# An antibody at the acidic surface of PaaI

Our target is the acyl-coenzyme A thioesterase PaaI from Actinomycetota: MQRDRASAALGMTVQVDEPGRAVVSMVVRDDMLNGFSITHGGMMFSLADTAFALACNEDDRVTVAAGADITFLKSTTAGQTLTATAVRRVISGRTGLYDVTVTDETGDAVAEFRGRSVITNRA

Our starting antibody Fv, heavy and light: VH: EVQLVESGGGLVQPGGSLRLSCAASGFLFWKAVIHWVRQAPGKGLEWVASIQLYFGTTYYADSVKGRFTISADTSKNTAYLQMNSLRAEDTAVYYCARGLQAGVVRDAFAYWGQGTLVTVSS VL: DIQMTQSPSSLSASVGDRVTITCRASQSISNYLAWYQQKPGKAPKLLIYSASTLQSGVPSRFSGSRSGTDFTLTISSLQPEDFATYYCQQAYSPLSTFGQGTKVEIK

The predicted pose of the binder on its target:
């Protein structure tokens, strides 16, 4: 398993890592902003996806993403701390669904993300 | 069952090098945080270094920064502590440890190996 | 760096005694405080995390509490197997630090 260089470059910190639940935070930097000086949607997706990846890897079987979608609810900018909370919704066979809410410091939802996972046969 | 087993300790001269290994099992190594903690004879515990494997992020105590390197090989479920420019004060039992939550750096150390002795002596 | 000042450095007590060990942080660390027991020749064993939560398998005679930056480990009725050295640890920072330890000797 290769380390996640993209997440490392973004300065993400794991706050919670439990079976089916993960919490990851990130401070928005100036170099994460789009042309309107708000947090780039790709940065928010990366944060949510990281929390999803940790949450869905619950045991010694490797689980990979099979798809995801994100809805942006509130703009954010440099200096804010964003928190992604991923929780397992359901596992059916080898397929899992996980919901991720990204919040700001006030607890307001700034994005909602749903990930679909597939459990592999790899250990 | 979470298991951590250190190896690689021994006698080395000041200025020498030694590589410690921490073989891990019973959890998803690739997303985990591994810590090294040392204890000089008759002394207390001193945290040395940590690696968050998922991100590759490393942390070092000031006493070892620039001389020690923490790393890992996820294909072997093994973390390493490369110790260079060793000094007499580096003499200690070296433990590897994992927190309560595998991927969390800011955590209490729930799982410990049995330690490996490093002696730095002329 | 966050310094953890632990007291006393040693104590002697009889079986059945109530034993109290304290640890003071040099700054606020919230509840990110753990207590460990270590017997000679063995690795440390986690007793308490988050200042007051007992680790699984730890006897209920052990308890932890917090008042601001002061943290206390209490053994309500000392048993012969509690002869050990005890350490506190802050887990608030990625740069973790331990107290210097308290050796508990049974008369």
């Amino acid at each position: 398993m290769q380390r996640d260089r993209a997440s490392a470059a973004l300065g993400m910190t794991v706050q919670v890592d439990e079976p089916g639940r993960a919490v990851v935070s990130m401070v928005v930097r100036d170099d994460m902003l789009n042309g309107f000086s708000i947090t780039h949607g790709g940065m928010m997706f990366s944060l949510a996806d990281t929390a999803f990846a940790l949450a869905c890897n619950e045991d010694d079987r490797v689980t990979v993403a099979a798809g995801a979608d994100i809805t942006f609810l509130k703009s954010t900018t440099a200096g804010q701390t964003l928190t992604a909370t991923a929780v397992r919704r359901v596992i059916s066979g080898r397929t899992g669904l996980y919901d991720v809410t990204v919040t700001d410091e006030t607890g307001d939802a700034v994005a909602e993300f749903r990930g679909r996972s597939v459990i592999t046969n790899r250990a | 069952e979470v298991q951590l087993v250190e190896s690689g300790g021994g006698l080395v001269q000041p200025g020498g090098s030694l590589r410690l290994s921490c073989a891990a099992s019973g959890f998803l190594f690739w997303k985990a945080v591994i810590h090294w903690v040392r204890q000089a004879p008759g002394k207390g515990l001193e945290w040395v270094a940590s690696i968050q494997l998922y991100f590759g992020t490393t942390y070092y105590a000031d006493s070892v920064k620039g001389r020690f390197t923490i790393s890992a090989d996820t294909s072997k479920n093994t973390a390493y502590l490369q110790m260079n420019s060793l000094r007499a004060e580096d003499t200690a039992v070296y433990y590897c440890a994992r927190g309560l939550q595998a991927g969390v750096v800011r955590d209490a150390f729930a799982y410990w190996g049995q330690g490996t002795l490093v002696t730095v002596s002329s | 760096d966050i310094q953890m000042t632990q007291s006393p450095s040693s104590l002697s007590a009889s079986v059945g005694d109530r034993v109290t060990i304290t640890c003071r942080a040099s700054q606020s660390i919230s509840n990110y405080l753990a207590w460990y027991q270590q017997k000679p020749g063995k690795a440390p064993k986690l007793l308490i995390y988050s200042a007051s939560t007992l680790q699984s398998g730890v006897p209920s005679r052990f308890s932890g509490s917090r008042s601001g930056t002061d943290f206390t480990l209490t053994i309500s009725s000392l048993q012969p197997e509690d002869f050990a050295t005890y350490y506190c640890q802050q887990a608030y920072s990625p740069l973790s630090t331990f107290g210097q330890g308290t050796k508990v000797e049974i008369k």

The site runs from the target's N-terminus, through a short helix and a strand, to a second helix and an acidic loop. The heavy chain makes the contacts. Its CDR-H1 lies against target N57, D59 and D60, CDR-H2 reaches from D4 to T50 and L54, and CDR-H3 meets V16 and D17. Numbering is sequential along each chain.

All structures here are predicted, and effects on binding are judged from those models, without measurement.

## The heavy loops around target D17

We begin with heavy W30->N/Q101->Y, and predicted binding worsens sharply. W30 rests against target M1 and N57, while Q101 hydrogen-bonds to the backbone of D17. The mutant cannot be placed reliably, so we cannot tell which replacement is responsible.

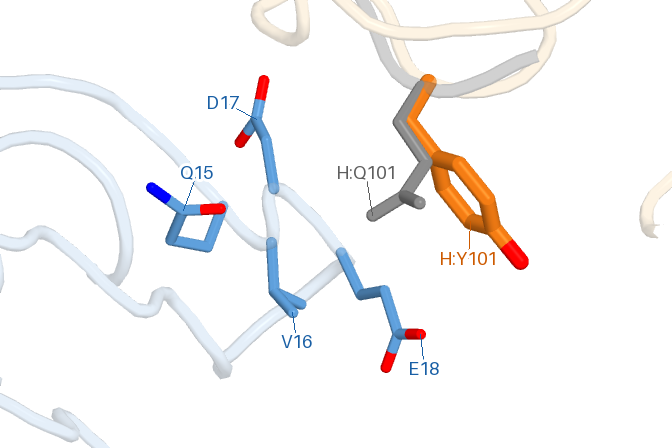
Heavy Q101->Y is laid onto the earlier pose near target Q15 to E18, with the old side chain gray, the new one orange and the target blue. Each close-up shows one of several predicted models, with close polar atoms joined by dashes; some don't hold up in repeat predictions, and the text doesn't count them.

Heavy L28->N/K31->Q renders the binder much less sticky in the model. L28 lies along the target's acidic loop, and K31 forms a salt bridge with D17. Two neutral amides give up a hydrophobic surface and a positive charge together, and no dependable pose emerges.

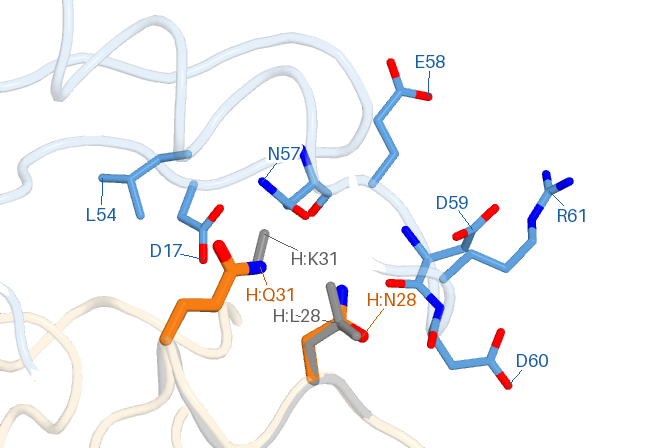
Heavy L28->N/K31->Q is laid onto the earlier pose beside target D17, L54 and N57 to R61.

With heavy Y54->G/Q101->D installed, we expect a far inferior binder. Its position is again uncertain. Glycine removes the ring lying against target D4 and L54, and aspartate puts a negative charge where Q101 meets D17. Either could be costly.

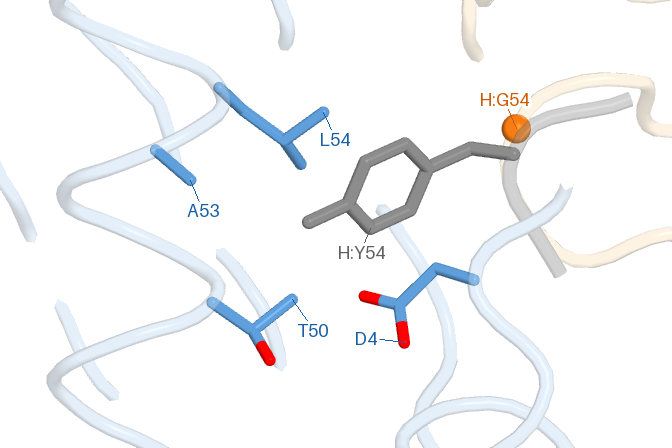
Heavy Y54->G is shown with target D4, T50, A53 and L54.

Now take heavy Q101->R/A102->R: predicted binding improves greatly. R101 gives up glutamine's hydrogen bond and only grazes target Q15. But where alanine hardly reached D17, R102 forms a salt bridge and a hydrogen bond to its backbone. Positive charge plausibly suits this acidic patch, although the arginines are not tested separately here. We keep both in the best design so far.

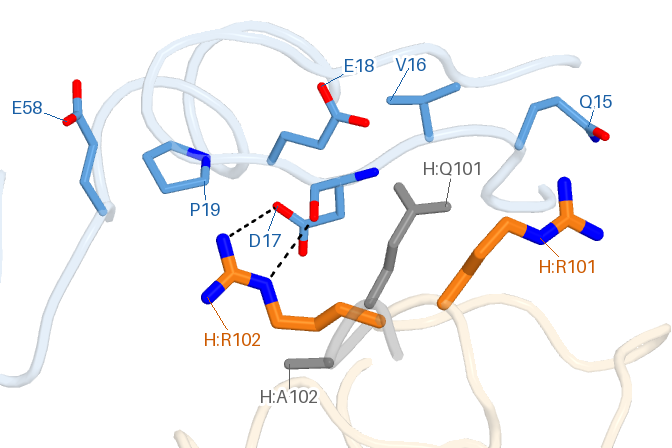
Heavy Q101->R/A102->R is shown with target Q15 to P19 and E58.

## Heavy CDR-H3 and the target strand

Heavy G103->S makes the modelled binder much less sticky than the best design so far. Glycine just brushes target V14, whereas serine hydrogen-bonds to D17. Meanwhile heavy K31 and R102 lose their close fit against D17, and R102 loses its bond to that residue's backbone. The new hydrogen bond seems to come at its neighbors' expense.

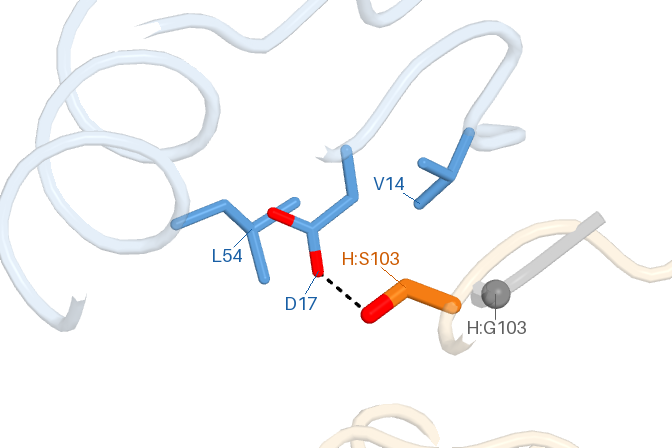
Heavy G103->S is shown with target V14, D17 and L54.

With heavy Y54->F/G103->S, the prediction is a far inferior binder. Phenylalanine keeps the backbone hydrogen bond with target D4 but lacks the hydroxyl for the other bond to it. Serine again engages D17 as its neighbors lose contacts there. Since serine alone is so costly, we learn little about phenylalanine.

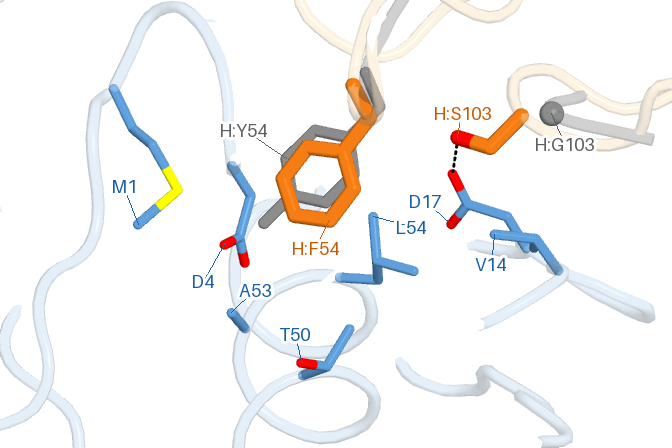
Heavy Y54->F/G103->S is shown with target M1, D4, V14, D17, T50 and L54.

Next is heavy G103->M, and computed binding improves. Methionine fits against target V14, D17 and L54, which glycine leaves largely untouched. Heavy R102 loses its salt bridge and hydrogen bond with D17 and bonds to the backbone of E58 instead. So both serine and methionine disturb R102, but the long, nonpolar side chain apparently repays the cost by reaching both V14 and L54. We carry M103 forward.

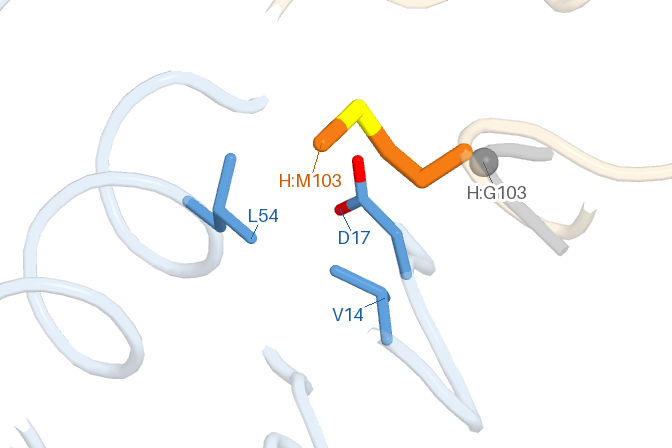
Heavy G103->M is shown with target V14, D17 and L54.

## The target's N-terminus and acidic loop

Heavy L28->V/Y54->R is predicted to leave the binder far less sticky. Valine shortens the side chain beside target D59 and D60. Arginine replaces a ring nestled among M1, D4 and L54, and the model finds no trustworthy placement. A nearby aspartate may not be reason enough to introduce positive charge.

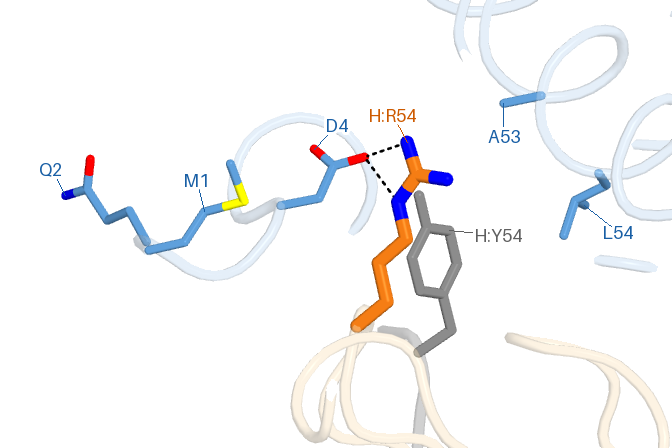
Heavy Y54->R is shown with target M1, Q2, D4, A53 and L54.

With heavy L28->I/L53->W, we expect a superior binder. Isoleucine keeps target D59 but lets go of D60. At heavy position 53, leucine scarcely meets R3, while tryptophan spreads across M1, Q2 and R3. That broad ring is the likelier source of the gain, though the replacements arrive together. Both join the best design so far.

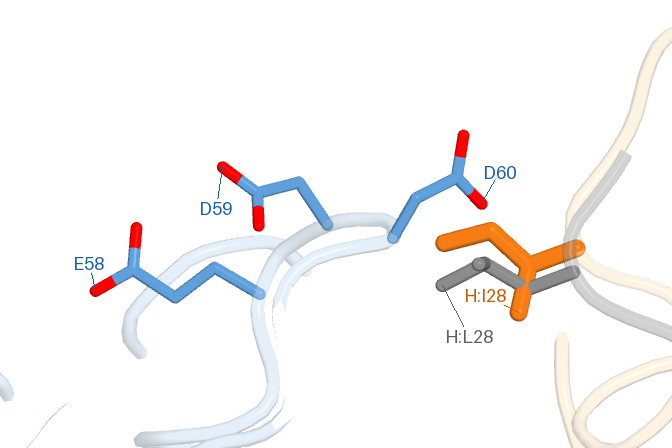
Heavy L28->I is shown with target E58, D59 and D60.

For heavy W30->A/G56->E, predicted binding drops steeply. Glutamate, replacing a glycine that hardly touches the target, forms salt bridges with R3 and R5. However, alanine retains only a glancing contact with M1, where tryptophan spans M1, L54 and N57. The new charge pairs may not make up for the missing ring, or losing glycine's flexibility may itself hurt.

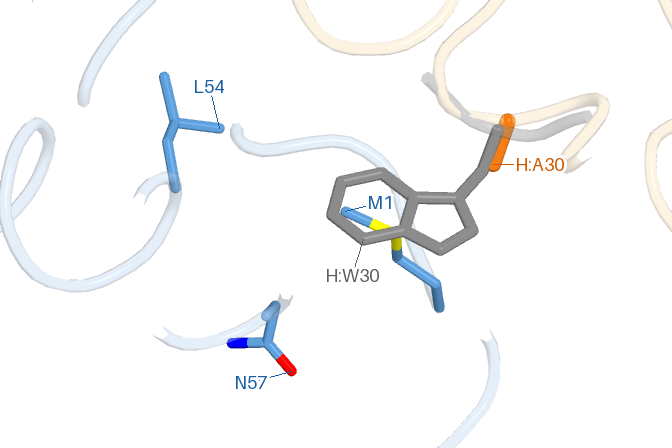
Heavy W30->A is shown with target M1, L54 and N57.

## The charged and aromatic contacts

Heavy K31->L/R102->K renders the modelled binder much less sticky. Leucine cannot reproduce K31's salt bridge to target D17 or its hydrogen bonds to the backbone of L54 and N57. Lysine keeps R102's charge but lacks its broad guanidinium group. With no reliable pose, these remain chemical arguments.

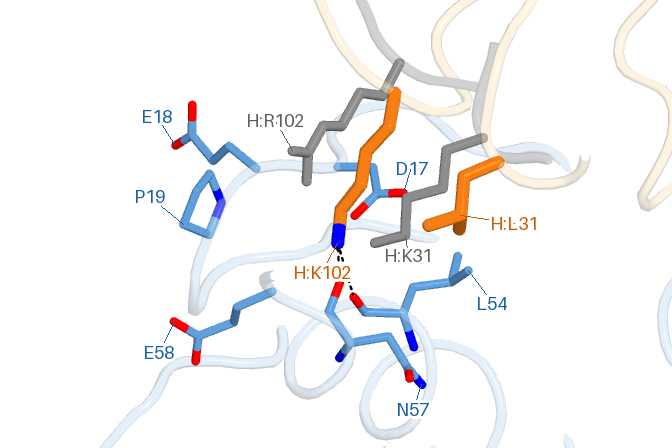
Heavy K31->L/R102->K is shown with target D17, E18, P19, L54, N57 and E58.

With heavy W53->L/R102->A, the expected result is a far inferior binder. These reversions remove the ring over the target's N-terminus and the arginine touching D17, P19 and E58. The model cannot settle on a binding position, and the remaining heavy R101 does not rescue it.

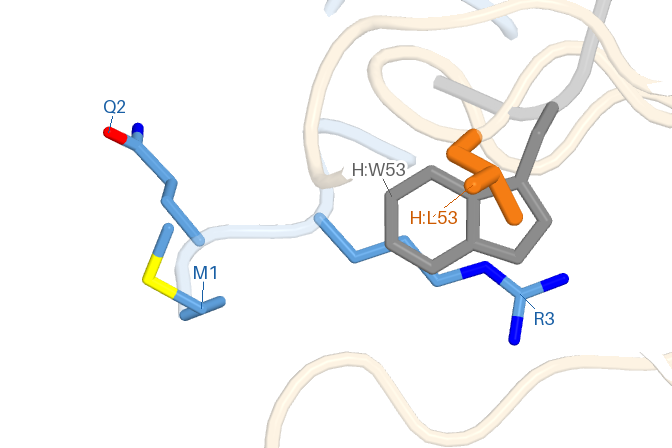
Heavy W53->L is shown with target M1, Q2 and R3.

Now consider heavy Y54->W/R102->K: computed binding worsens. Tryptophan keeps tyrosine's contacts, adding target T50 and a hydrogen bond to the backbone of Q2. Lysine still meets D17 but loses P19 and the bond to E58. The shorter reach may be the cost, or the larger ring may fit less well than its contacts suggest. This milder decline also hints that losing heavy K31 mattered in the earlier mutant carrying K102.

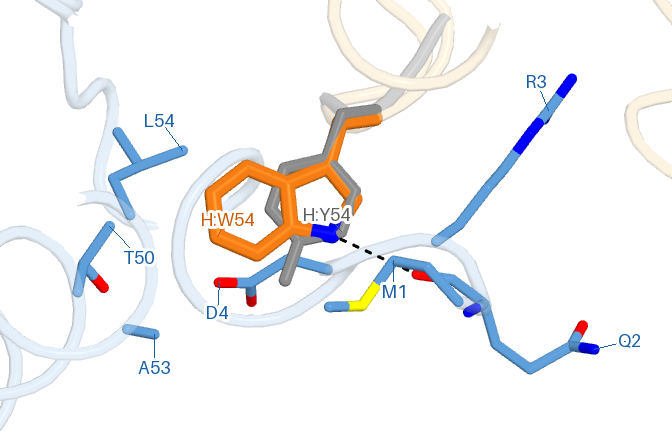
Heavy Y54->W is shown with target M1 to D4, T50, A53 and L54.

Heavy W53->L/M103->G makes the binder less sticky in the prediction. Leucine only skims target R3, and glycine only skims V14. Hydrogen bonds return from heavy Y54 to D4 and from R102 to D17, but seemingly cannot replace the lost packing. Since this mutant tolerates L53 well enough to hold a pose, losing R102 probably contributed to the steeper fall we saw with alanine there.

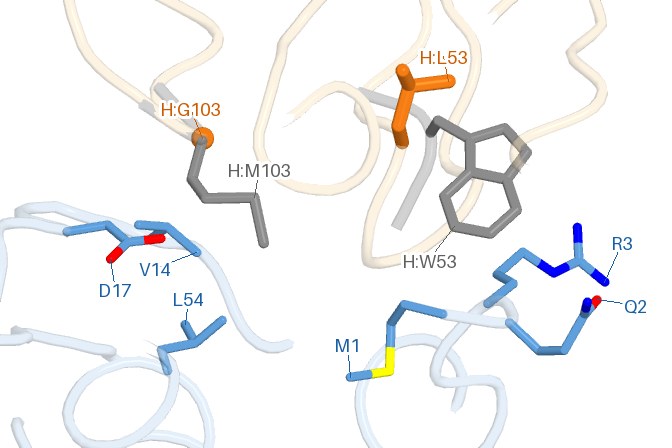
Heavy W53->L/M103->G is shown with target M1 to R3, V14, D17 and L54.

With heavy W30->R/F55->H, we predict a far inferior binder. Arginine bonds to the backbone of target D59 but abandons L54 and N57. Histidine hydrogen-bonds to S7 and the backbone of M12, yet loses phenylalanine's contacts with D4, V14 and T50. Both replacements trade hydrophobic coverage for polar bonds, apparently a poor exchange here.

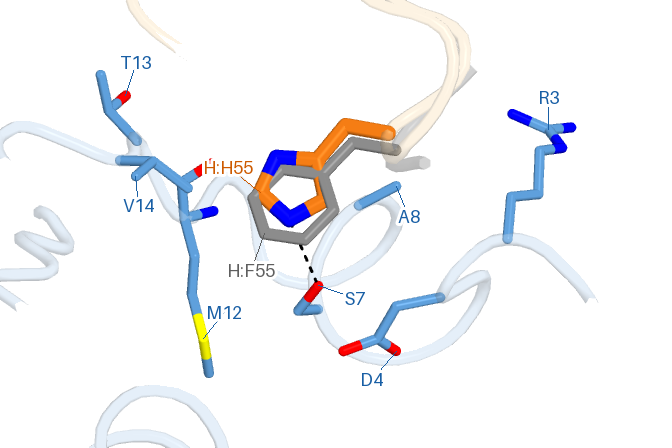
Heavy F55->H is shown with target R3, D4, S7, A8 and M12 to V14.

## What this target wants

The best design overall carries heavy L28->I/L53->W/Q101->R/A102->R/G103->M, with the light chain unchanged. Its interface is confidently modelled, and it is predicted to bind far better than the start.

Here is its sequence: VH: EVQLVESGGGLVQPGGSLRLSCAASGFIFWKAVIHWVRQAPGKGLEWVASIQWYFGTTYYADSVKGRFTISADTSKNTAYLQMNSLRAEDTAVYYCARGLRRMVVRDAFAYWGQGTLVTVSS VL: DIQMTQSPSSLSASVGDRVTITCRASQSISNYLAWYQQKPGKAPKLLIYSASTLQSGVPSRFSGSRSGTDFTLTISSLQPEDFATYYCQQAYSPLSTFGQGTKVEIK

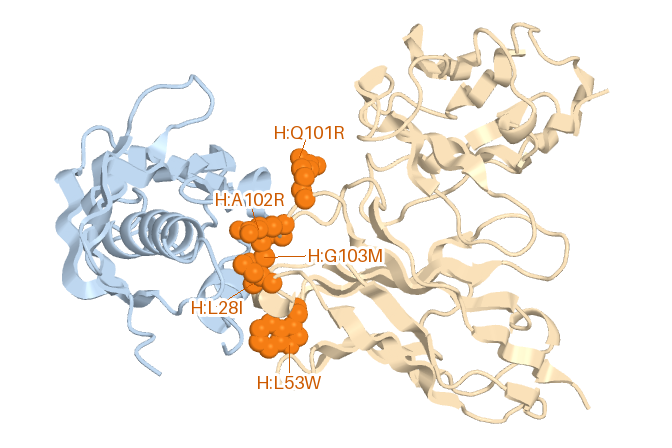
The whole final complex shows the target in pale blue and the binder in pale orange, with side chains that differ from the start as orange spheres.

The predictions favor aromatic coverage on the heavy chain: W30 against target M1, L54 and N57, W53 over the N-terminus, Y54 beside D4, and F55 among S7, A8, M12, V14 and T50. At heavy position 103, they favor a long, nonpolar side chain reaching target V14 and L54, the one gain isolated by a single replacement.

Around target D17, they favor positive side chains that also bond to nearby backbone, namely heavy K31 and R102. Heavy I28 and R101 are retained, but have less direct support.

They argue against serine at heavy position 103 and, less firmly because those replacements came in pairs, against removing these positive charges or swapping the rings for small or polar side chains. On this surface, a new hydrogen bond or salt bridge is worth weighing against the packing it displaces.